Mutating a minibinder against a WYL domain protein

The target was a WYL domain-containing protein from Actinomycetes.

Target sequence: MTAHIKPEQTARSVLDALRRAGARGLTLYDLIDATGLTTSQVRRGLGYLRETLPDLKNSNAVYSYSPRGHLYRTQYDQEAVEAYELMRIAGESTRSYRILTGTVIPHAKQSKAKQIRLLRRHLQLVVDETNDILEPG

Starting minibinder sequence: DDDDPTDDERIMDFFMERLEESARAGESSASLSRYAKYALKIVESWPGSDDPEDRELMRLLRRLIR

In silico complex, binder last:
């Protein structure tokens, strides 16, 4: 018998595992092993921890990811959390810009042109700030 | 699907690799300096910051912060 786990419970399980590991951190595989969740559930739990988990109000961070060792760790240094999330936002905005310019604009109807121009302008600012770092290959 | 990198892995791996490459190449810009400041704050918060590899990374990031 397999019970479905709500996304909030998945996020709590991931957070508990990260807190237990502390500064040592866990790889994605370690998280799967420690929680007994699937890869997809762990990925979703990480997303909820970052974006929406209500019982984390006033928490400025729950984790950061370190490329060295591919480790996830709890992070409570507020400046480090803010730096981490700003880099994540820049990366996501660049991806959104590529979708907008590569797919949406070529298929857009004239009736949406003003909305699309405004959105492109805003995303372009983020891309301009990261262009020499995130330039597509 | 389950084998794809997480958003964290995709973005942070690329940022750090790009910043290191830029530092070694001697590149300079306001955006490189800004994102190197972010990356340095993150690396300084990691356990083992006295590790030689982390020290070298921090040294490279500081070169970009001008």
């Amino acid at each position: 018998m397999t019970a479905h786990i709500k996304p909030e419970q998945t996020a709590r399980s991931v957070l508990d595992a990260l807190r237990r590991a502390g500064a040592r951190g866990l790889t994605l595989y370690d998280l799967i092993d420690a929680t007994g969740l699937t890869t997809s559930q762990v990925r979703r739990g990480l997303g909820y921890l970052r974006e929406t988990l209500p019982d984390l109000k006033n928490s400025n961070a729950v984790y950061s990811y370190s490329p060295r060792g591919h480790l996830y760790r709890t992070q409570y240094d507020q400046e480090a959390v803010e730096a981490y999330e700003l880099m994540r936002i820049a990366g996501e905005s660049t991806r959104s810009y590529r979708i907008l310019t590569g797919t949406v604009i070529p298929h857009a109807k004239q009736s949406k042109a003003k909305q699309i121009r405004l959105l492109r302008r805003h995303l372009q600012l983020v891309v301009d700030e990261t262009n020499d770092i995130l330039e597509p290959g | 699907d389950d084998d794809d990198p997480t958003d964290d892995e995709r973005i942070m791996d690329f940022f750090m690799e790009r910043l290191e490459e830029s530092a070694r190449a001697g590149e300079s810009s306001a955006s490189l300096s800004r994102y190197a400041k972010y990356a340095l704050k993150i690396v300084e918060s990691w356990p083992g910051s006295d590790d030689p590899e982390d020290r070298e990374l921090m040294r490279l990031l500081r070169r970009l912060i001008r």

Every structure and every effect on binding described here was predicted by computer, and none was measured.

The first design carried D13I, in the binder's first helix, where Asp13 lay against the target's Tyr65 and hydrogen bonded to it. Computed binding went down sharply, and the starting sequence remained the incumbent, the best design so far. No reliable bound structure emerged. An isoleucine side chain cannot accept a hydrogen bond from tyrosine, which may account for the loss.

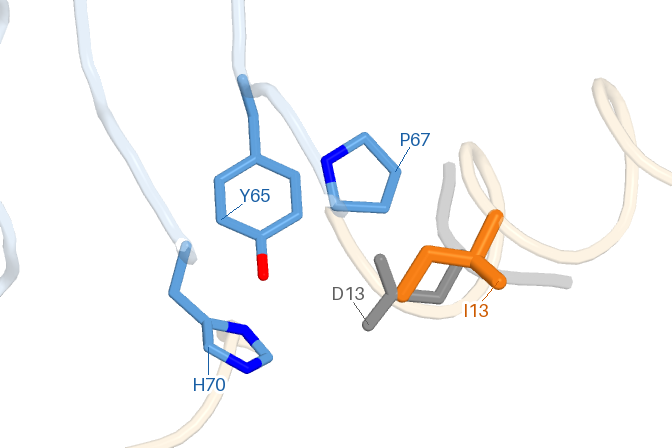
D13I is shown with the old side chain in gray, the new one in orange, and the target's Tyr65, Pro67 and His70 in blue. The close-ups each come from a single predicted structure, whose polar contacts are dashed; a bond that most other predictions lack is treated as absent in the text.

In D1S+Y35A+E53M, the most connected binder residue was Tyr35 of the second helix, nestled among the target's Met87, Ala90, Thr130 and Ile133. Binder Asp1 only grazed target Arg43, while binder Glu53 formed a salt bridge with target Arg68. The design was predicted to bind far worse and could not be placed with confidence. Removing a ring from a largely nonpolar patch is a plausible cause, though the three mutations were not separated.

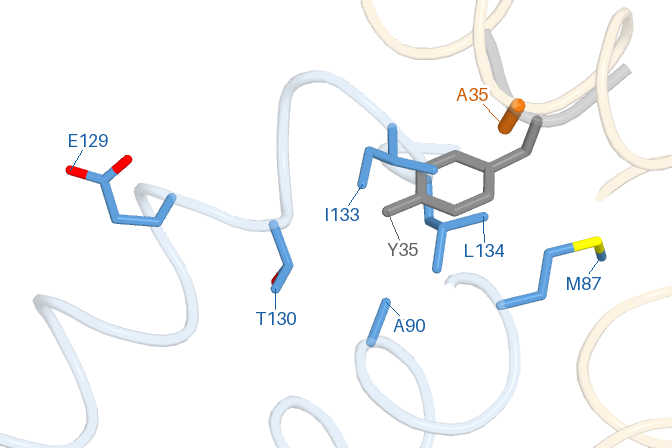
Y35A is shown among the target's Met87, Ala90, Thr130 and Ile133.

D7Y+R18M+I42Y changed the binder's Asp7, close to the like-charged target Glu92, its Arg18, at the edge of target Ile133, and its Ile42, which rested on target Ala83 and Tyr84. The mutations were predicted to destabilize the complex severely, leaving its geometry uncertain. Tyrosine may have been too bulky at position 42, but the other changes could also have contributed.

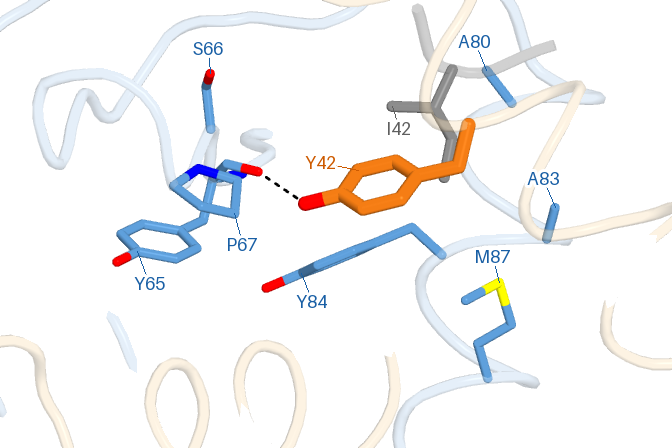
I42Y is shown near the target's Ala80, Ala83, Tyr84 and Met87.

Next came I11A+M12L+D51E. In the binder's first helix, Ile11 touched target Gly91 and Glu92, and Met12 touched target Tyr65, Tyr84 and Met87. Its loop residue Asp51 brushed target Arg68. This was expected to be a much weaker binder, and no dependable contacts could be read. Shrinking one nonpolar side chain and branching its neighbor may have spoiled the fit of the helix.

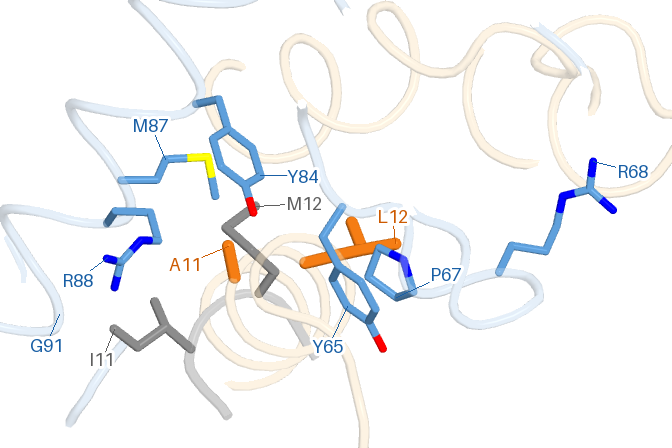
M12L and I11A, laid onto the earlier design's pose, are shown with the target's Tyr65, Tyr84, Met87 and Gly91.

Y38H replaced the binder's Tyr38, which reached from the second helix to target Ala83, Leu86 and Met87. It was predicted to diminish binding greatly, with no convincing bound arrangement. Histidine is smaller and more polar than tyrosine, and probably made a poor cover for these nonpolar side chains.

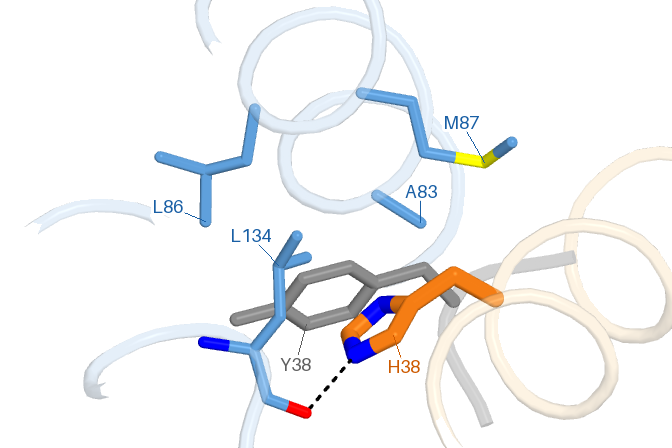
Y38H is shown beside the target's Ala83, Leu86 and Met87.

Y35G returned to the binder ring that lay on target Met87, Ala90, Thr130 and Ile133. Computed binding fell steeply, and the binder's placement became uncertain. Glycine gives up all side-chain packing and also tends to loosen a helix. Either effect could explain why changing this position alone cost so much.

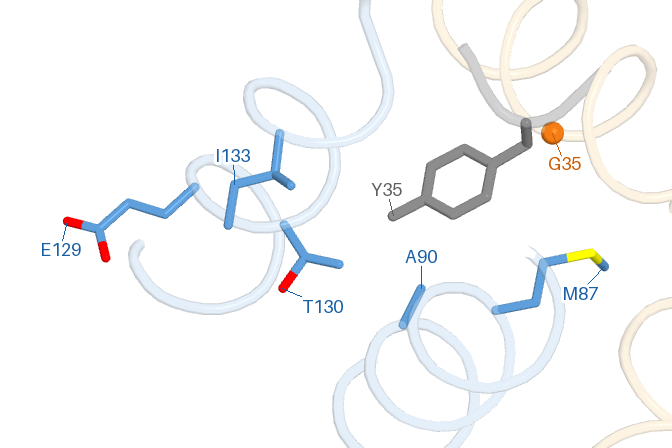
Y35G is shown with the target's Met87, Ala90, Thr130 and Ile133.

E9N altered the binder's Glu9, a first-helix residue that leaned on target Tyr65 and hydrogen bonded to target Tyr72. The design was predicted to bind much worse and gave no trustworthy complex. Asparagine, shorter and uncharged, may have been unable to engage the two tyrosines in the same way.

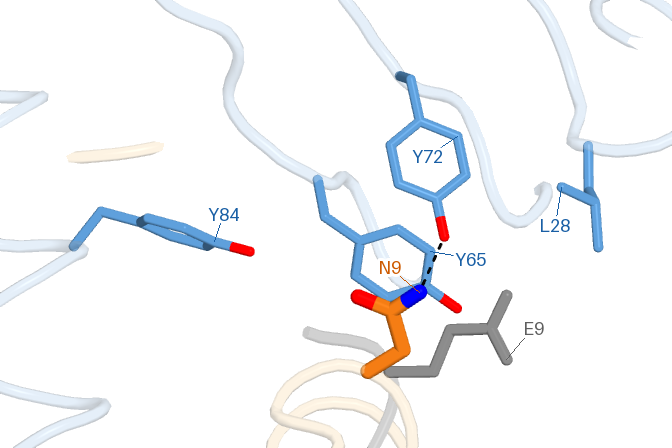
E9N is shown near the target's Tyr65 and Tyr72.

F14A removed the ring of the binder's Phe14, which extended from the first helix onto target Leu134. The mutation was predicted to boost binding, and this design became the incumbent. Ala14 hardly reached that leucine, but elsewhere binder Asp7 gained a salt bridge with target Arg95. Perhaps the smaller, helix-friendly alanine let the helix settle differently. A large nonpolar residue can touch the target without being an asset.

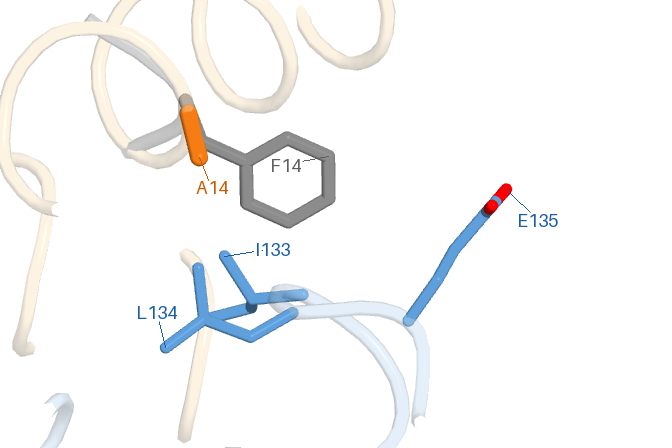
F14A is shown beside the target's Ile133, Leu134 and Glu135.

With F14A carried forward, M12L+S31T+Y38Q changed three binder residues. Met12 sat among target Tyr65, Tyr84 and Met87, Ser31 hydrogen bonded to the backbone of target Glu129, and Tyr38 covered target Ala83, Leu86 and Met87. Computed binding dropped heavily, and no clear binding mode remained. A polar glutamine at position 38 may have suffered as histidine had, but M12L had also appeared in an earlier loss, so no single mutation could be blamed.

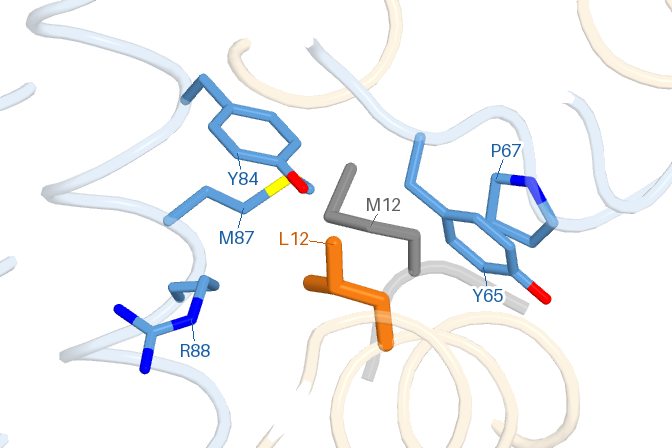
M12L is shown among the target's Tyr65, Tyr84, Met87 and Arg88.

R10D reversed the charge of the binder's Arg10, which sat in the first helix near another positive residue, target Arg95. The design was predicted to bind worse. Asp10 made only marginal contact with that arginine, so no salt bridge replaced the apparent repulsion. Aspartate may have been too short, or unwelcome near target Glu92, with which the binder's arginine had paired in the starting design.

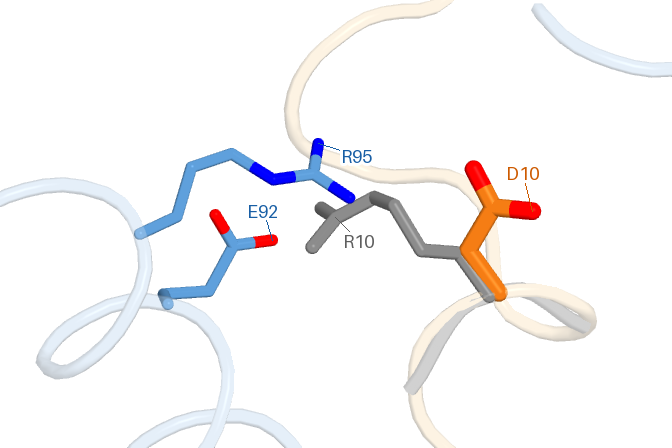
R10D is shown with the target's Glu92 and Arg95.

I11R+E53P+L57I replaced the binder's Ile11, now lying against target Arg88, Gly91 and Glu92. In the binder's third helix, Glu53 formed a salt bridge with target Arg68, which Leu57 only skimmed. The combination was predicted to destabilize the complex greatly and yielded no credible structure. Arginine may have fitted badly in the close space over the target's glycine, and proline could have disturbed the third helix.

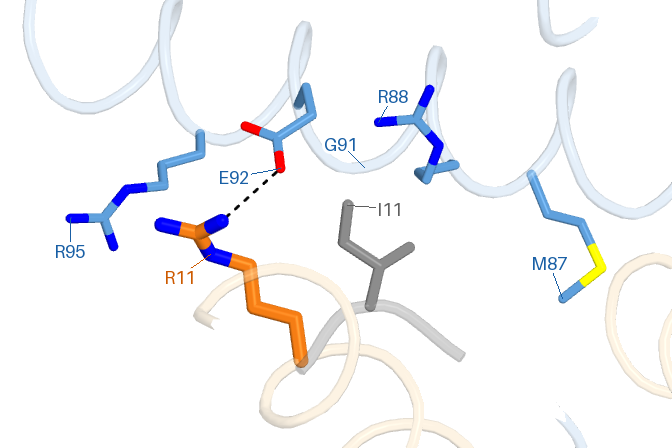
I11R is shown near the target's Arg88, Gly91, Glu92 and Arg95.

M16F+E53A+D54N changed the binder's Met16, which touched target Pro67 from the first helix, and its Glu53 and Asp54, both salt bridged to target Arg68. Computed binding went up, and all three mutations joined F14A in the new incumbent. Binder Phe16 kept the proline contact, while Ala53 and Asn54 scarcely met the arginine. The binder's Trp46 gained packing against target Pro67 and Arg68 and left target Arg73. Binder Asp1 lost a backbone hydrogen bond to target Arg43, and binder Lys41 lost touch with target Ala80.

Aromatic rings often pack well on proline, and releasing the arginine may have made it available to the tryptophan. The credit could not be divided, but the two salt bridges were dispensable in this combination.

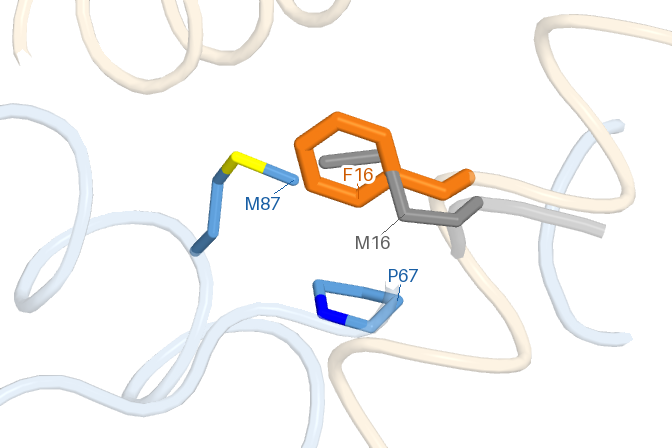
M16F is shown with the target's Pro67 and Met87.

D7L+S31H+L57Q replaced the binder's Asp7, paired with target Arg95, its Ser31, hydrogen bonded to the backbone of target Glu129, and its Leu57, which had no lasting target contact. This was expected to be a far weaker binder than the incumbent. Leu7 lost the salt bridge, His31 hydrogen bonded to target Asp132 and lay against it and Ile133, and Gln57 stayed out of the interface. The binder's Asp8, Ile11 and Trp46 each lost some packing. The histidine's new contacts apparently did not repay these losses.

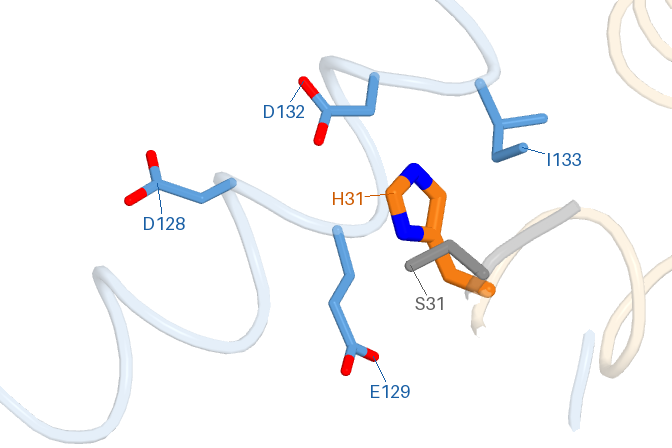
S31H is shown beside the target's Glu129, Asp132 and Ile133.

F15L swapped out the binder's Phe15, a first-helix residue set against target Met87, Ile133 and Leu134. It was predicted to diminish binding sharply. Leu15 touched the same residues, so the contacts alone did not explain the result. The larger, flatter ring may simply have filled this nonpolar site more completely.

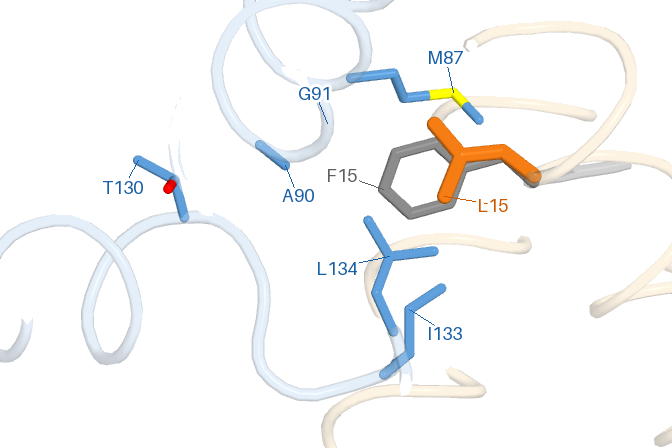
F15L is shown among the target's Met87, Ile133 and Leu134.

E9D+D13N+F15L combined that mutation with changes to the binder's Glu9 and Asp13, hydrogen bond partners of target Tyr72 and Tyr65, respectively. The design was predicted to bind far worse. Asp9 preserved the old contacts, but Asn13 lost its hydrogen bond and Leu15 kept only target Met87. Among other shifts, binder Thr6 lost its hydrogen bond to target Tyr72, and binder Glu20 gained a salt bridge with target Arg68. Because F15L was already costly alone, the effect of the other two mutations remained unclear.

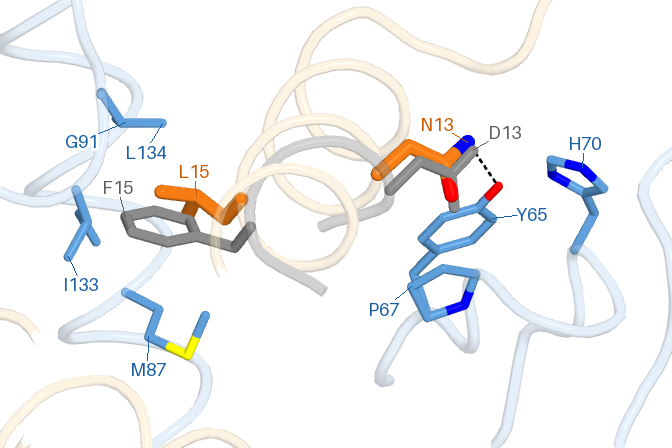
F15L and D13N are shown with the target's Tyr65, Met87, Ile133 and Leu134.

D8Q+D13N+R34E involved the binder's Asp8, which formed salt bridges with target Arg50 and Arg88 and hydrogen bonds with target Tyr63 and Tyr84. Binder Asp13 bonded to target Tyr65, while binder Arg34 just brushed target Glu129. Computed binding went down a long way. Gln8 retained the hydrogen bonds but lost the salt bridges, Asn13 again lost its bond, and Glu34 made no persistent contact. Neutralizing a charge held by arginines was a likely contributor, although it was never tested alone.

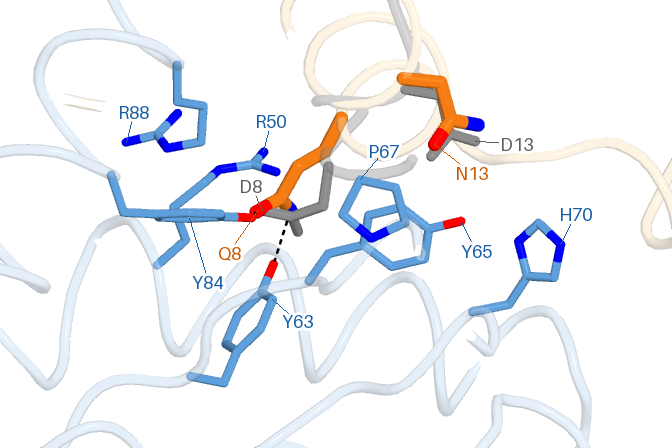
D8Q and D13N are shown with the target's Arg50, Tyr63, Tyr65, Tyr84 and Arg88.

Y35F removed only the hydroxyl of the binder's Tyr35, which now touched target Met87, Ala90, Glu129, Thr130 and Ile133. Computed binding was essentially unchanged, and the incumbent kept its tyrosine. Phe35 held all these contacts except the glutamate. Set beside the glycine result, this suggested that the ring mattered much more than the hydroxyl.

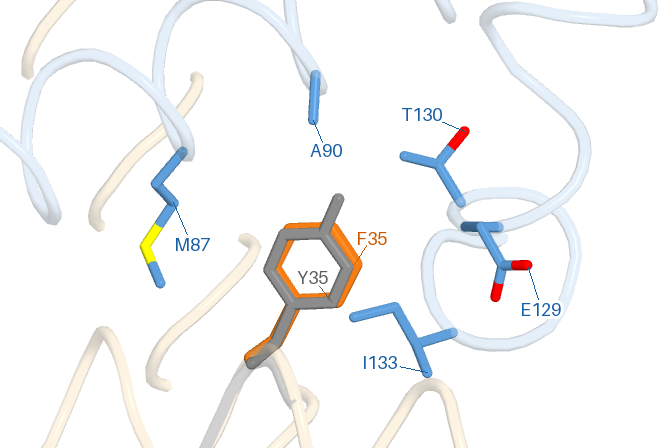
Y35F is shown among the target's Met87, Ala90, Glu129, Thr130 and Ile133.

W46K changed the binder's Trp46, in the loop after the second helix, where it lay along target Ser66, Pro67 and Arg68. The mutation was predicted to destabilize the complex severely, and the binder could not be positioned reliably. Lysine lacks the broad face of tryptophan and would bring a positive charge near the arginine, both plausible penalties.

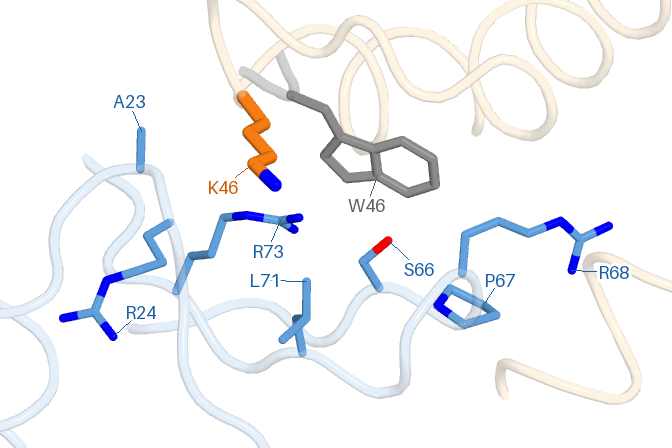
W46K is shown beside the target's Ser66, Pro67 and Arg68.

P47F altered the next residue of that binder loop, Pro47, which touched target Ala23 and Arg73. The design was expected to be a much weaker binder. Phe47 kept only the alanine contact, and binder Trp46 no longer lay against target Arg68. Proline's rigid backbone may have been holding the loop, and its tryptophan, in a useful shape.

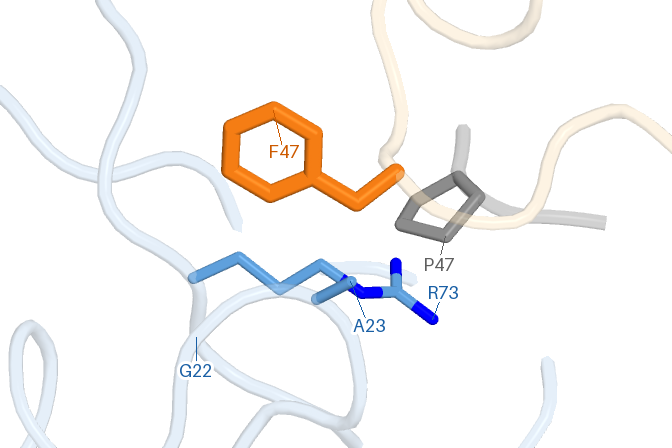
P47F is shown near the target's Gly22, Ala23 and Arg73.

The best design overall was F14A+M16F+E53A+D54N, which was predicted to bind far better than the start and had a confidently modelled interface.

Its sequence: DDDDPTDDERIMDAFFERLEESARAGESSASLSRYAKYALKIVESWPGSDDPANRELMRLLRRLIR

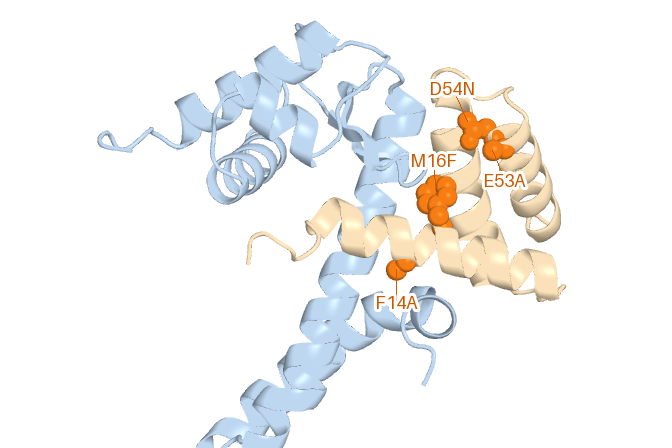
The whole final complex is shown with the target in pale blue, the binder in pale orange, and the side chains that differ from the start as orange spheres.

Against this target, the predictions favored a binder that covers the nonpolar surface around target Met87 with aromatic rings: Phe15, Tyr38, and tyrosine or phenylalanine at position 35. The binder's Ile11, Met12 and Ile42 extended that packing and appeared worth keeping, though they were changed only in combinations. The target loop around Pro67 was best met by binder Trp46, with Pro47 next to it and perhaps help from Phe16. Among polar contacts, the predictions favored the binder's acidic Glu9 and Asp13 facing target Tyr72 and Tyr65. With less direct evidence, they also favored its Asp8 facing target Arg50 and Arg88, and its Asp7 facing target Arg95.

Elsewhere on the binder, alanine was preferred to phenylalanine at position 14, and positions 53 and 54 needed no charge in the best design. The changes to avoid, by these predictions, were shrinking the central rings or making them more polar, neutralizing the first helix's hydrogen-bonding acids, putting a bulky ring in place of Pro47, and turning Arg10 into aspartate merely because a target arginine lay nearby.